The target was an Lrp/AsnC ligand binding domain-containing protein from Nitrososphaerota.

Target sequence: MNKAFVLLNVKSGYEDSIKDALKKIRGVTISHAIYGKYDFMITMESSTQDELKIDIFALRKMTGVTSTLSMIVIE

Starting minibinder sequence: MEKIEIHVSREEAVEIAKEILKELLEEVAEEGSKEVIEAAAELLKILKEKKKDSVIFEDEDGNQIIIRADN

Predicted complex (target, then binder):
């Protein structure tokens, strides 16, 4: 199982739409609002590296996401 | 888009990943955001225990630091 932790920042006013969008991404297992430089931390899992890459890319493309930092563990 | 790939022993890979995570935690952890600290610890554990061989740090522009443990 391939795993990633993704830190996100979101544009003001997009927090609720981002929370709703995260529910629709299959690989997202946990999401947390966090304090500090980033607004959310997202835990992701996928059976293949390609699916994980697709899911991380989908996160980066969500309307309102201004920055990401991904920490990815793969083969 | 920049890509840096580092091929090292498992011990060195864990140490390099730990240093990157330490710097990240100093920037992002405020009041001890336990979720971020626990995620960092889990990532290092997965690498240290040979469950996976590679760790990638990637930003929103696709810039990557890739650390691969060569056995």
């Amino acid at each position: 199982m391939n795993k990633a932790f993704v830190l996100l920042n979101v544009k003001s006013g997009y927090e609720d739409s981002i929370k709703d969008a995260l529910k629709k991404i299959r690989g997202v297992t946990i999401s947390h609002a966090i304090y500090g430089k980033y607004d959310f931390m997202i835990t992701m899992e996928s059976s293949t590296q390609d699916e994980l890459k697709i899911d991380i890319f989908a996160l980066r493309k969500m309307t309102g996401v201004t920055s990401t930092l991904s920490m990815i563990v793969i083969e | 888009m920049e890509k840096i790939e580092i091929h090292v022993s498992r011990e060195e890979a864990v140490e390099i990943a730990k240093e990157i995570l330490k710097e990240l935690l100093e920037e992002v952890a405020e009041e001890g955001s336990k979720e971020v600290i626990e995620a960092a610890a889990e990532l290092l554990k997965i690498l240290k225990e040979k469950k996976k061989d590679s760790v990638i740090f990637e930003d929103e522009d696709g810039n990557q630091i890739i650390i691969r443990a060569d056995n």

All structures and outcomes described here were computed predictions, and none was tested by experiment.

## Variant 1

E30T and L43M changed the binder's second helix, and K51H the following loop. L43 had rested on target F5, M71 and V73, K51 had grazed target E75, and E30 had no lasting partner. The variant scored far below the starting design, which remained the template. M43 additionally reached target K3 and A4, but binder E27 lost its salt bridge to target K37. The longer side chain may have shifted the binder's seating.

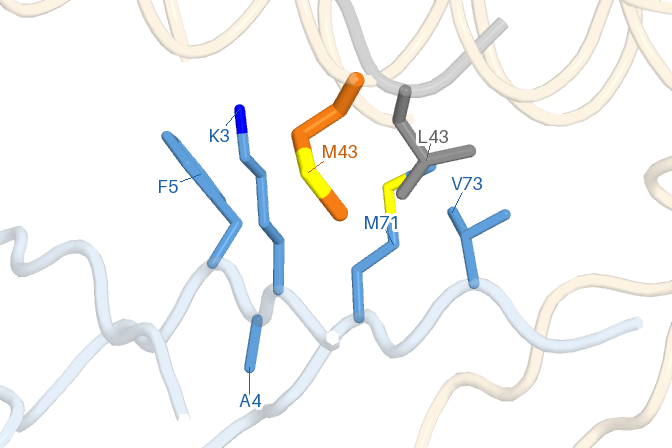
L43M beside target K3, A4, F5, M71 and V73, with the old side chain gray, the new one orange and target residues blue. Here and below, any dashes link polar atoms that lie close in one sampled model; some don't hold up in repeat predictions, and the text doesn't count them.

## Variant 2

E30H and I46W in helix 2 accompanied E58Y in strand 2. I46 had touched target V73, while E58 had formed a salt bridge with target R60 and a backbone hydrogen bond with target S70. A large predicted loss followed. The binder could not be placed reliably, so crowding by the rings and the missing charge were only possible causes.

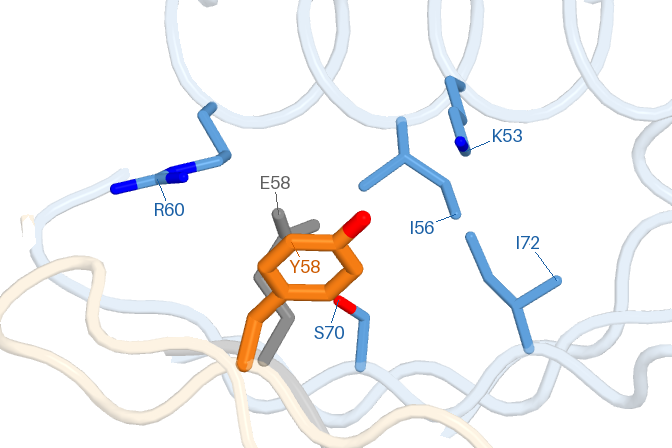
E58Y with target K53, I56, R60, S70 and I72.

## Variant 3

This variant combined S33A and E35I in helix 2 with S54A in strand 2. The serines had hydrogen-bonded to the target backbone at Y35 and E75, respectively, and E35 had lain against target H32. It scored below the template. I35 added contact with target M41, but both serine side-chain bonds disappeared, perhaps outweighing that packing.

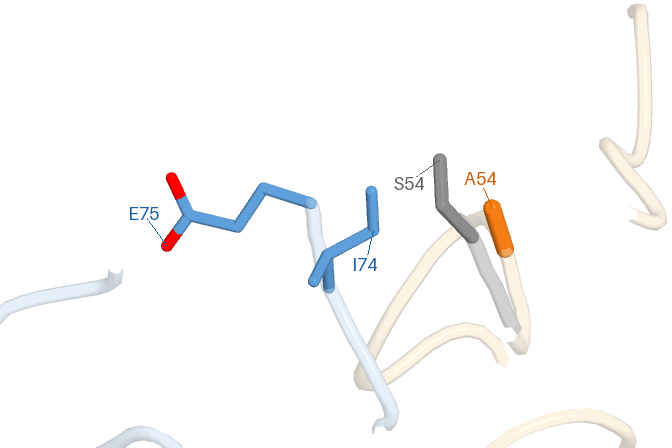
S54A beside target I74 and E75.

## Variant 4

E30H, E42R and L43M all lay in helix 2. E42 had paired with target K3 and, like L43, touched target F5. The predicted loss was large. M43 again spread to target K3 and A4, while R42 merely brushed target I30. Replacing a salt bridge with a positive charge near the target's lysine probably contributed.

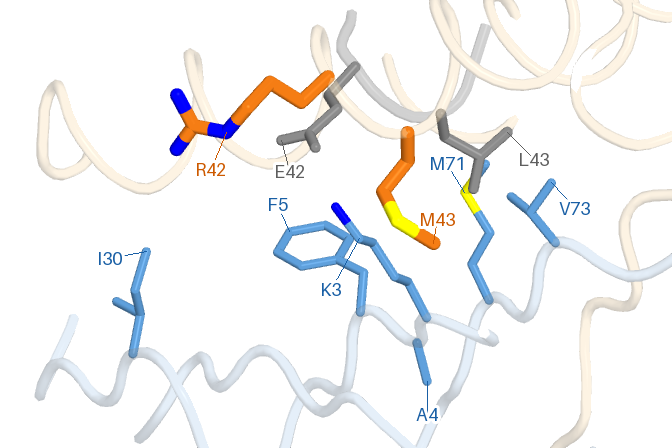
L43M and E42R near target K3, F5, I30 and M71.

## Variant 5

Two loop changes, V28Y and K52L, joined V55W in strand 2. V28 had nestled among target L7, K37 and Y38, K52 had bridged to target E75, and V55 had skimmed target I72. The result fell far below the template. No dependable complex emerged, possibly because the aromatic rings needed more room than the valines had left.

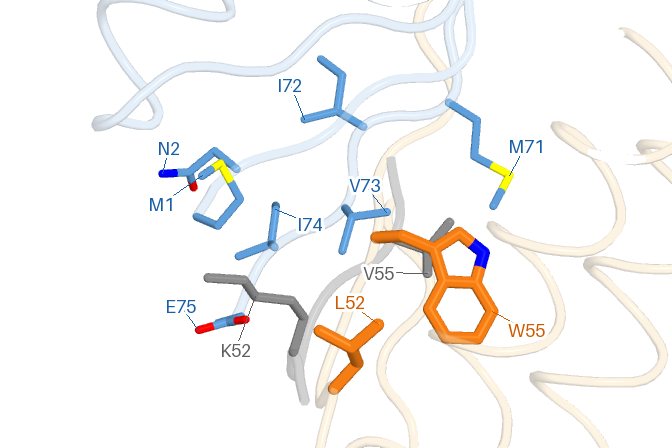
K52L and V55W with target M1, N2 and M71 through E75.

## Variant 6

V28Q and S54A were combined with G62E in strand 3. V28 had contacted target L7, K37 and Y38, S54 had bonded to target I74 and E75, and G62 had scarcely reached target R60. This brought a predicted gain, and the variant became the template.

Q28 hydrogen-bonded to the backbone of target Y35, E62 formed a salt bridge with target R60, and A54 kept the backbone bond to target I74. Since S54A had also appeared in a losing variant, the new polar contacts seemed the likelier contributors.

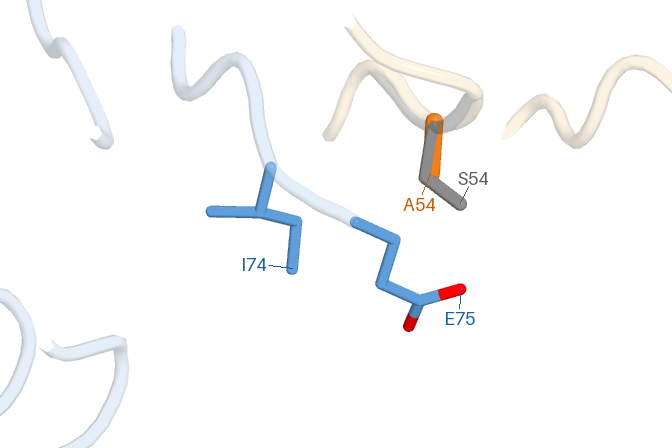
S54A next to target I74 and E75.

## Variant 7

L21F in helix 1 came with Q28L, A54V and, in strand 3, R68N. L21 had grazed target M71, Q28 and A54 had bonded to the target backbone, and R68 had paired with target E75. The variant scored far below the template. Its placement was uncertain, although leucine could not have supplied the side-chain hydrogen bond of Q28.

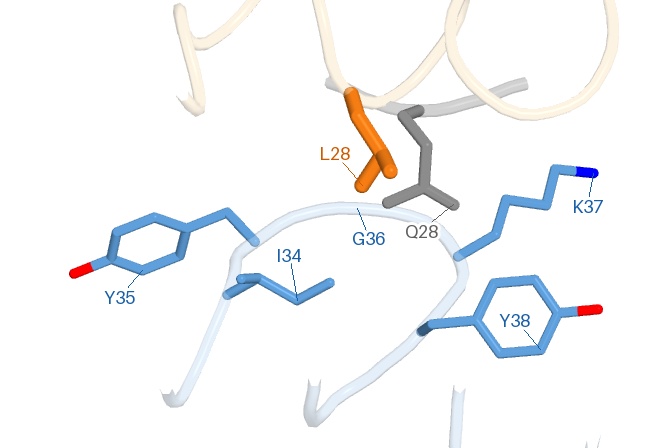
Q28L beside target I34 through Y38.

## Variant 8

A39R and L43F enlarged two residues of helix 2, while E62D shortened the acid facing target R60. A39 had touched target F5 and M41, and L43 target M71 and V73. The outcome was a predicted loss. D62 kept the salt bridge and F43 gained contacts, but binder E27 let go of target K37. Extra bulk under one helix may have displaced the other.

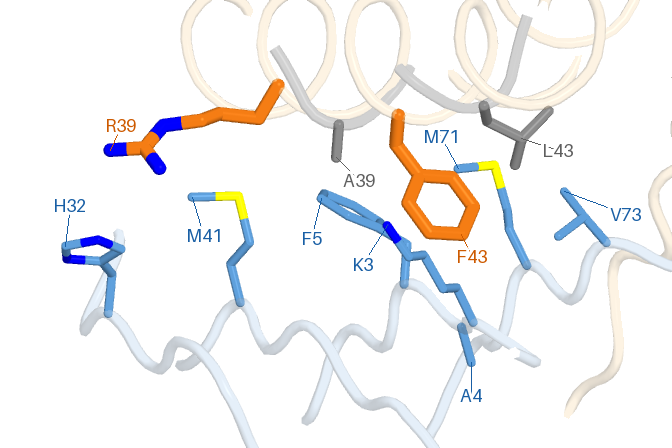
L43F and A39R near target K3, F5, M41, M71 and V73.

## Variant 9

The changes were L24I in helix 1, L43I, K51E and, in strand 2, I56V. On the target, L24 had touched L7, L69 and M71. Binder L43 had met target M71 and V73, I56 had met target I72 and I74, and K51 had no steady partner. The variant scored above the template and replaced it.

I43 added target F5, and binder E27 gained a backbone bond to target K37. I24 and V56 narrowed their packing to target L69 and I74, respectively. These β-branched side chains may have seated the binder better, though no change was tested alone.

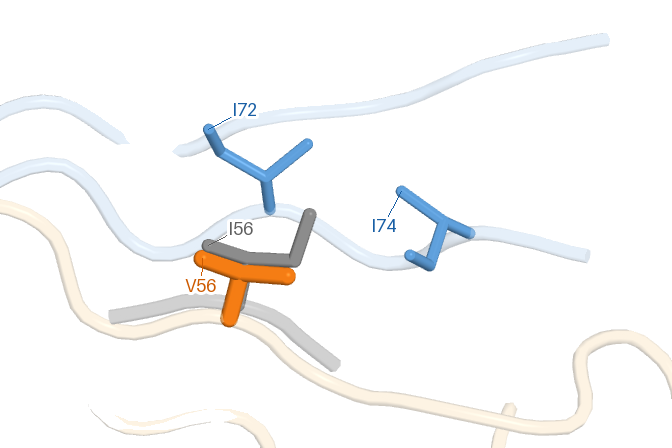
I56V beside target I72 and I74.

## Variant 10

V56A came with the loop changes K52R and E60D. V56 had leaned on target I74, K52 had hydrogen-bonded to target N2, and E60 to target T68. A large predicted loss resulted. R52 bonded to the backbone of target M1 instead, A56 lost its packing, and D60 kept only part of the bonding to target T68. The shortened side chains probably gave the strand pairing less support.

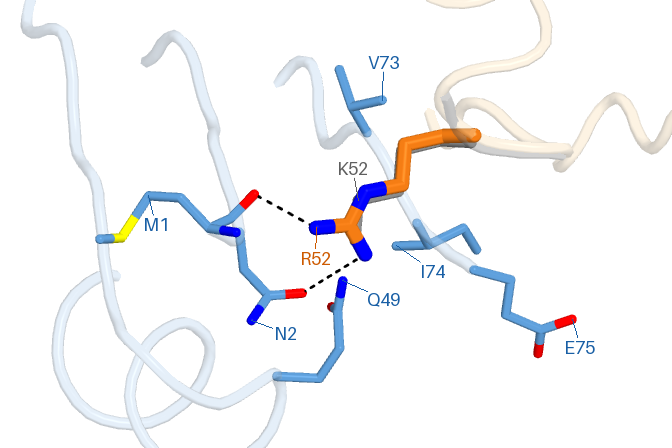
K52R among target M1, N2, V73, I74 and E75.

## Variant 11

I24L, A39G and E58D were made together. I24 had touched target L69, A39 target F5 and M41, and E58 target R60 and S70. The variant landed far below the template. G39 hardly reached target F5, D58 kept its salt bridge but no longer lay along target R60, and binder E27 lost target K37. Glycine may have both left a gap and loosened helix 2.

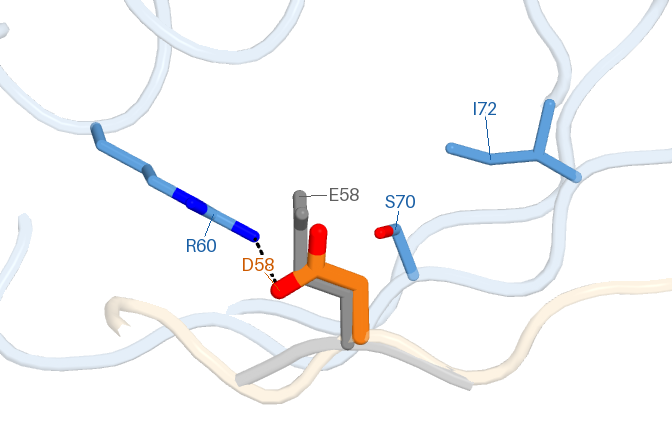
E58D with target R60, S70 and I72.

## Variant 12

A29D, in the loop between the helices, joined E35I and V36I in helix 2. A29 had rested on target Y35 and E35 on target H32 and I34, while V36 had only brushed target L7, I34 and M41. A predicted gain made this the new template.

D29 formed a backbone bond with target Y35, I35 covered target H32 and M41, and I36 reached target F5 and L7. Binder L21 also settled against target F5 and M71. Fuller coverage of this hydrophobic sheet was a plausible reason, although E35I had not been enough to rescue variant 3.

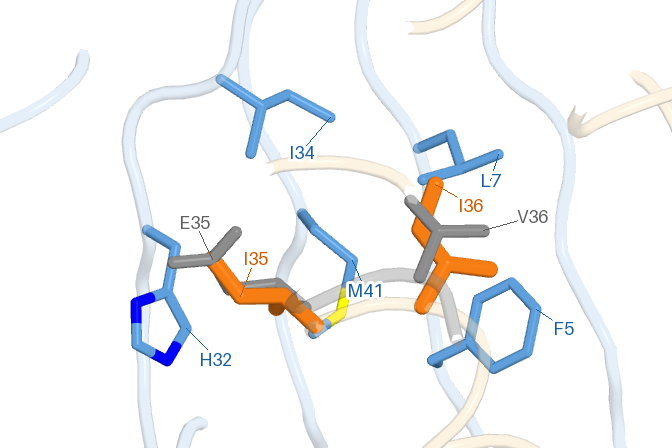
E35I and V36I with target F5, L7, H32, I34 and M41.

## Variant 13

I35V, A39S, E60D and R68K were all conservative changes. I35 and A39 had shared target M41, while E60 and R68 had bonded to the target backbone at T68 and E75, respectively. The variant scored below the template. V35 and S39 retained their partners, but D60 lost some hydrogen bonding and K68 made no lasting contact, suggesting that reach mattered as well as charge.

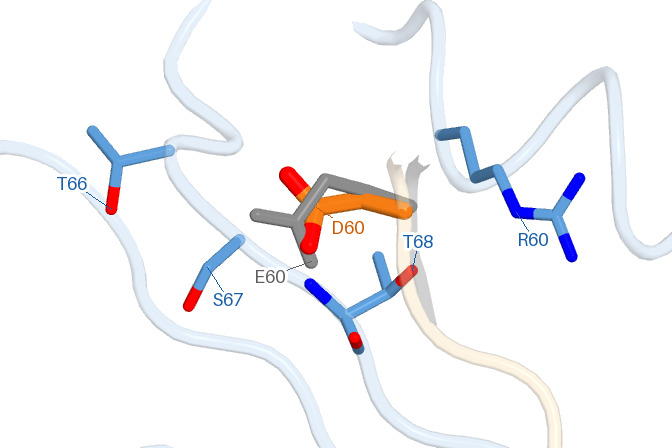
E60D near target R60, T66, S67 and T68.

## Variant 14

E27I, I46F, E62P and R68F came next. E27 and E62 had bridged to target K37 and R60, I46 had touched target M1, K3 and V73, and R68 had bonded to target E75. The predicted loss was large. I27 kept only packing, F46 lost target M1, and P62 and F68 had no steady partners. Removing several polar links at once was the likely cost.

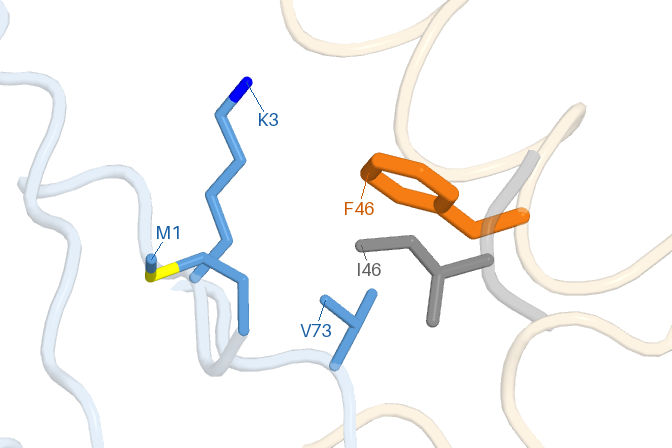
I46F beside target M1, K3 and V73.

## Variant 15

A39P in helix 2 accompanied A54E, V55A and E58G in strand 2. A39 had sat on target F5 and M41, A54 and E58 had paired with the target strand, and V55 had made only glancing contact. The variant scored far below the template. No reliable arrangement was found. Proline may have disrupted the helix, and glycine the strand.

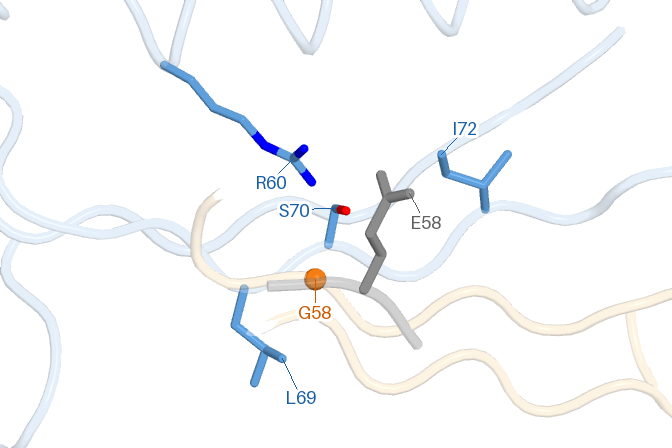
E58G with target R60, L69, S70 and I72.

## Variant 16

I43M was combined with two changes from acid to amide, D53N and E62Q. I43 had contacted target K3, A4, F5 and M71, D53 the backbone of target I74, and E62 target R60. A predicted loss followed. M43 added target I72 and V73, and N53 kept the backbone bond, but the salt bridges from binder positions 62 and 27 vanished. The added packing apparently did not compensate.

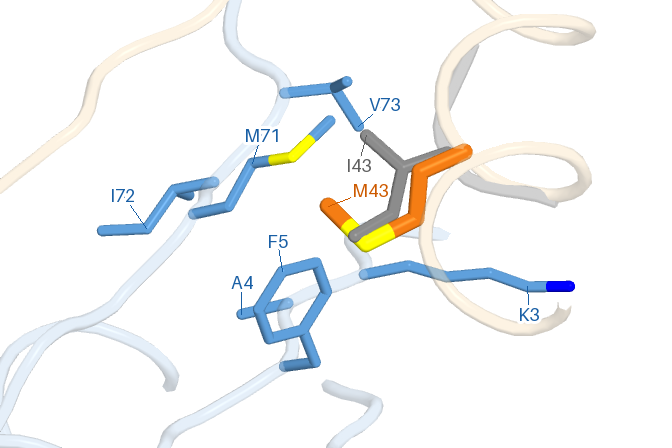
I43M among target K3 through F5 and M71 through V73.

## Variant 17

D29I, A54M and E58Q replaced residues that had made backbone bonds to target Y35, I74 and S70, respectively. E58 had also bridged to target R60. The result lay far below the template. Both strand bonds survived, but Q58 lost target R60, and I29 merely touched target G36. The missing charge pair and the loosened loop probably both contributed.

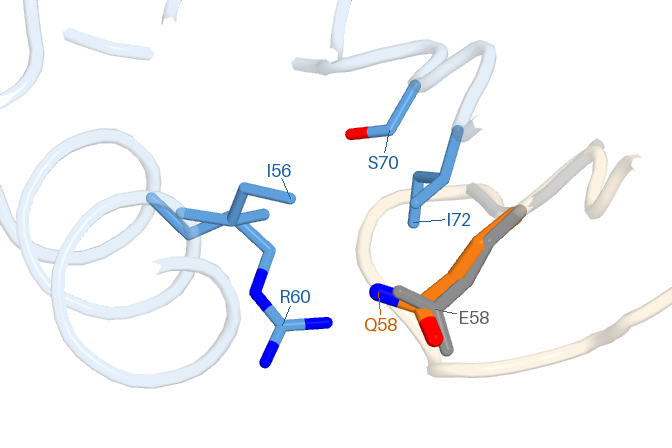
E58Q near target I56, R60, S70 and I72.

## Variant 18

D29E accompanied two charge reversals, K52E and E60R. D29 had bonded to target Y35, K52 to target N2 and E75, and E60 to target T68. This variant scored below the template. E29 kept its contacts, while E52 and the new arginine found hydrogen bonds to the target backbone. They lay beside target E75 and R60, respectively, where like charges may have repelled.

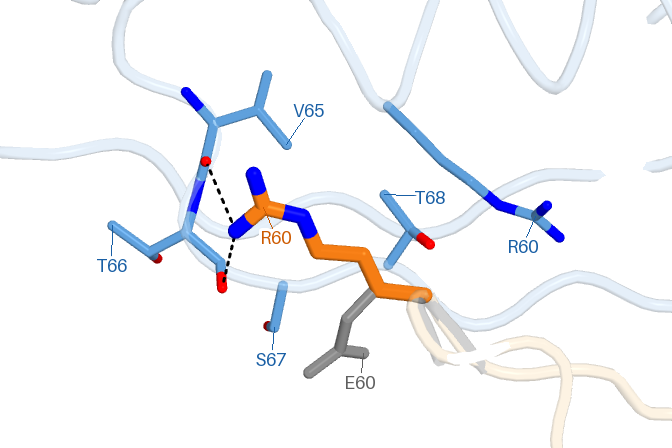
Binder E60R with target R60 and V65 through T68.

## Variant 19

I35A, K52L and A54G were made together. I35 had covered target H32 and M41, K52 had engaged target N2 and V73 through E75, and A54 had rested on target I74. A large predicted loss ensued. A35 retained only target H32, L52 only target V73, and G54 only its backbone bond. Thinner packing and the missing salt bridge were the likely causes.

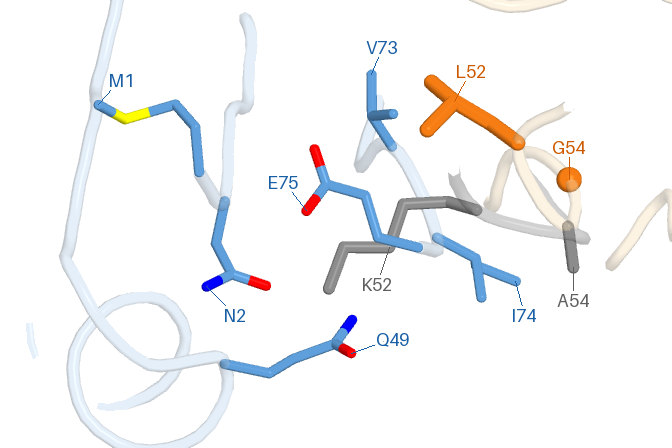
K52L and A54G near target N2, V73, I74 and E75.

## The resulting design

Variant 12 was the best overall and scored far above the start, with a confidently predicted interface. It carried L24I, V28Q, A29D, E35I, V36I, L43I, K51E, S54A, I56V and G62E.

Final sequence: MEKIEIHVSREEAVEIAKEILKEILEEQDEEGSKIIIEAAAEILKILKEKEKDAVVFEDEDENQIIIRADN

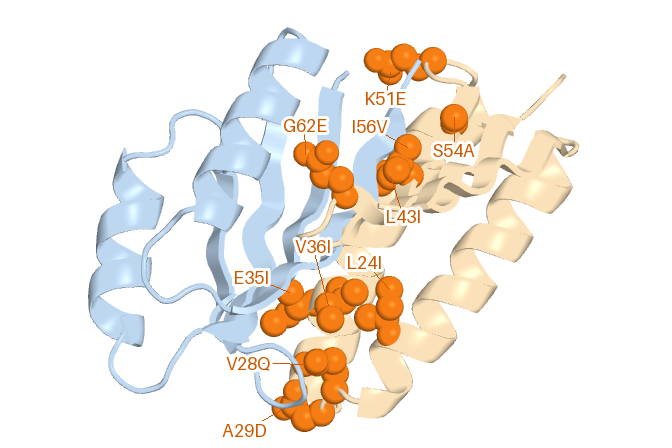
The final complex, with the target pale blue, the binder pale orange and side chains that differ from the start as orange spheres.

Because changes always came in groups, preferences at single positions remained inferences. Over the target's hydrophobic sheet (F5, L7, M41, L69, M71 and V73), the predictions favored medium-sized aliphatic side chains: leucine at binder position 21 and isoleucine at 24, 35, 36, 43 and 46, with a small alanine at 39. Along the target's strand edge, from T68 to I74, they favored backbone pairing supported by compact binder A54 and V56.

Around that core, they favored complementary charges: binder E27 against target K37, E42 against target K3, K52 against target E75, and both E58 and E62 against target R60. Binder Q28, D29, E60 and R68 supplied hydrogen bonds to the target backbone.

The predictions disfavored variants that neutralized or reversed those charge pairs, shortened the glutamates at binder positions 58, 60 and 62, or introduced aromatic rings, glycine or proline at the interface. Methionine and phenylalanine at binder position 43 touched more of the target, yet appeared only in variants that scored below their templates.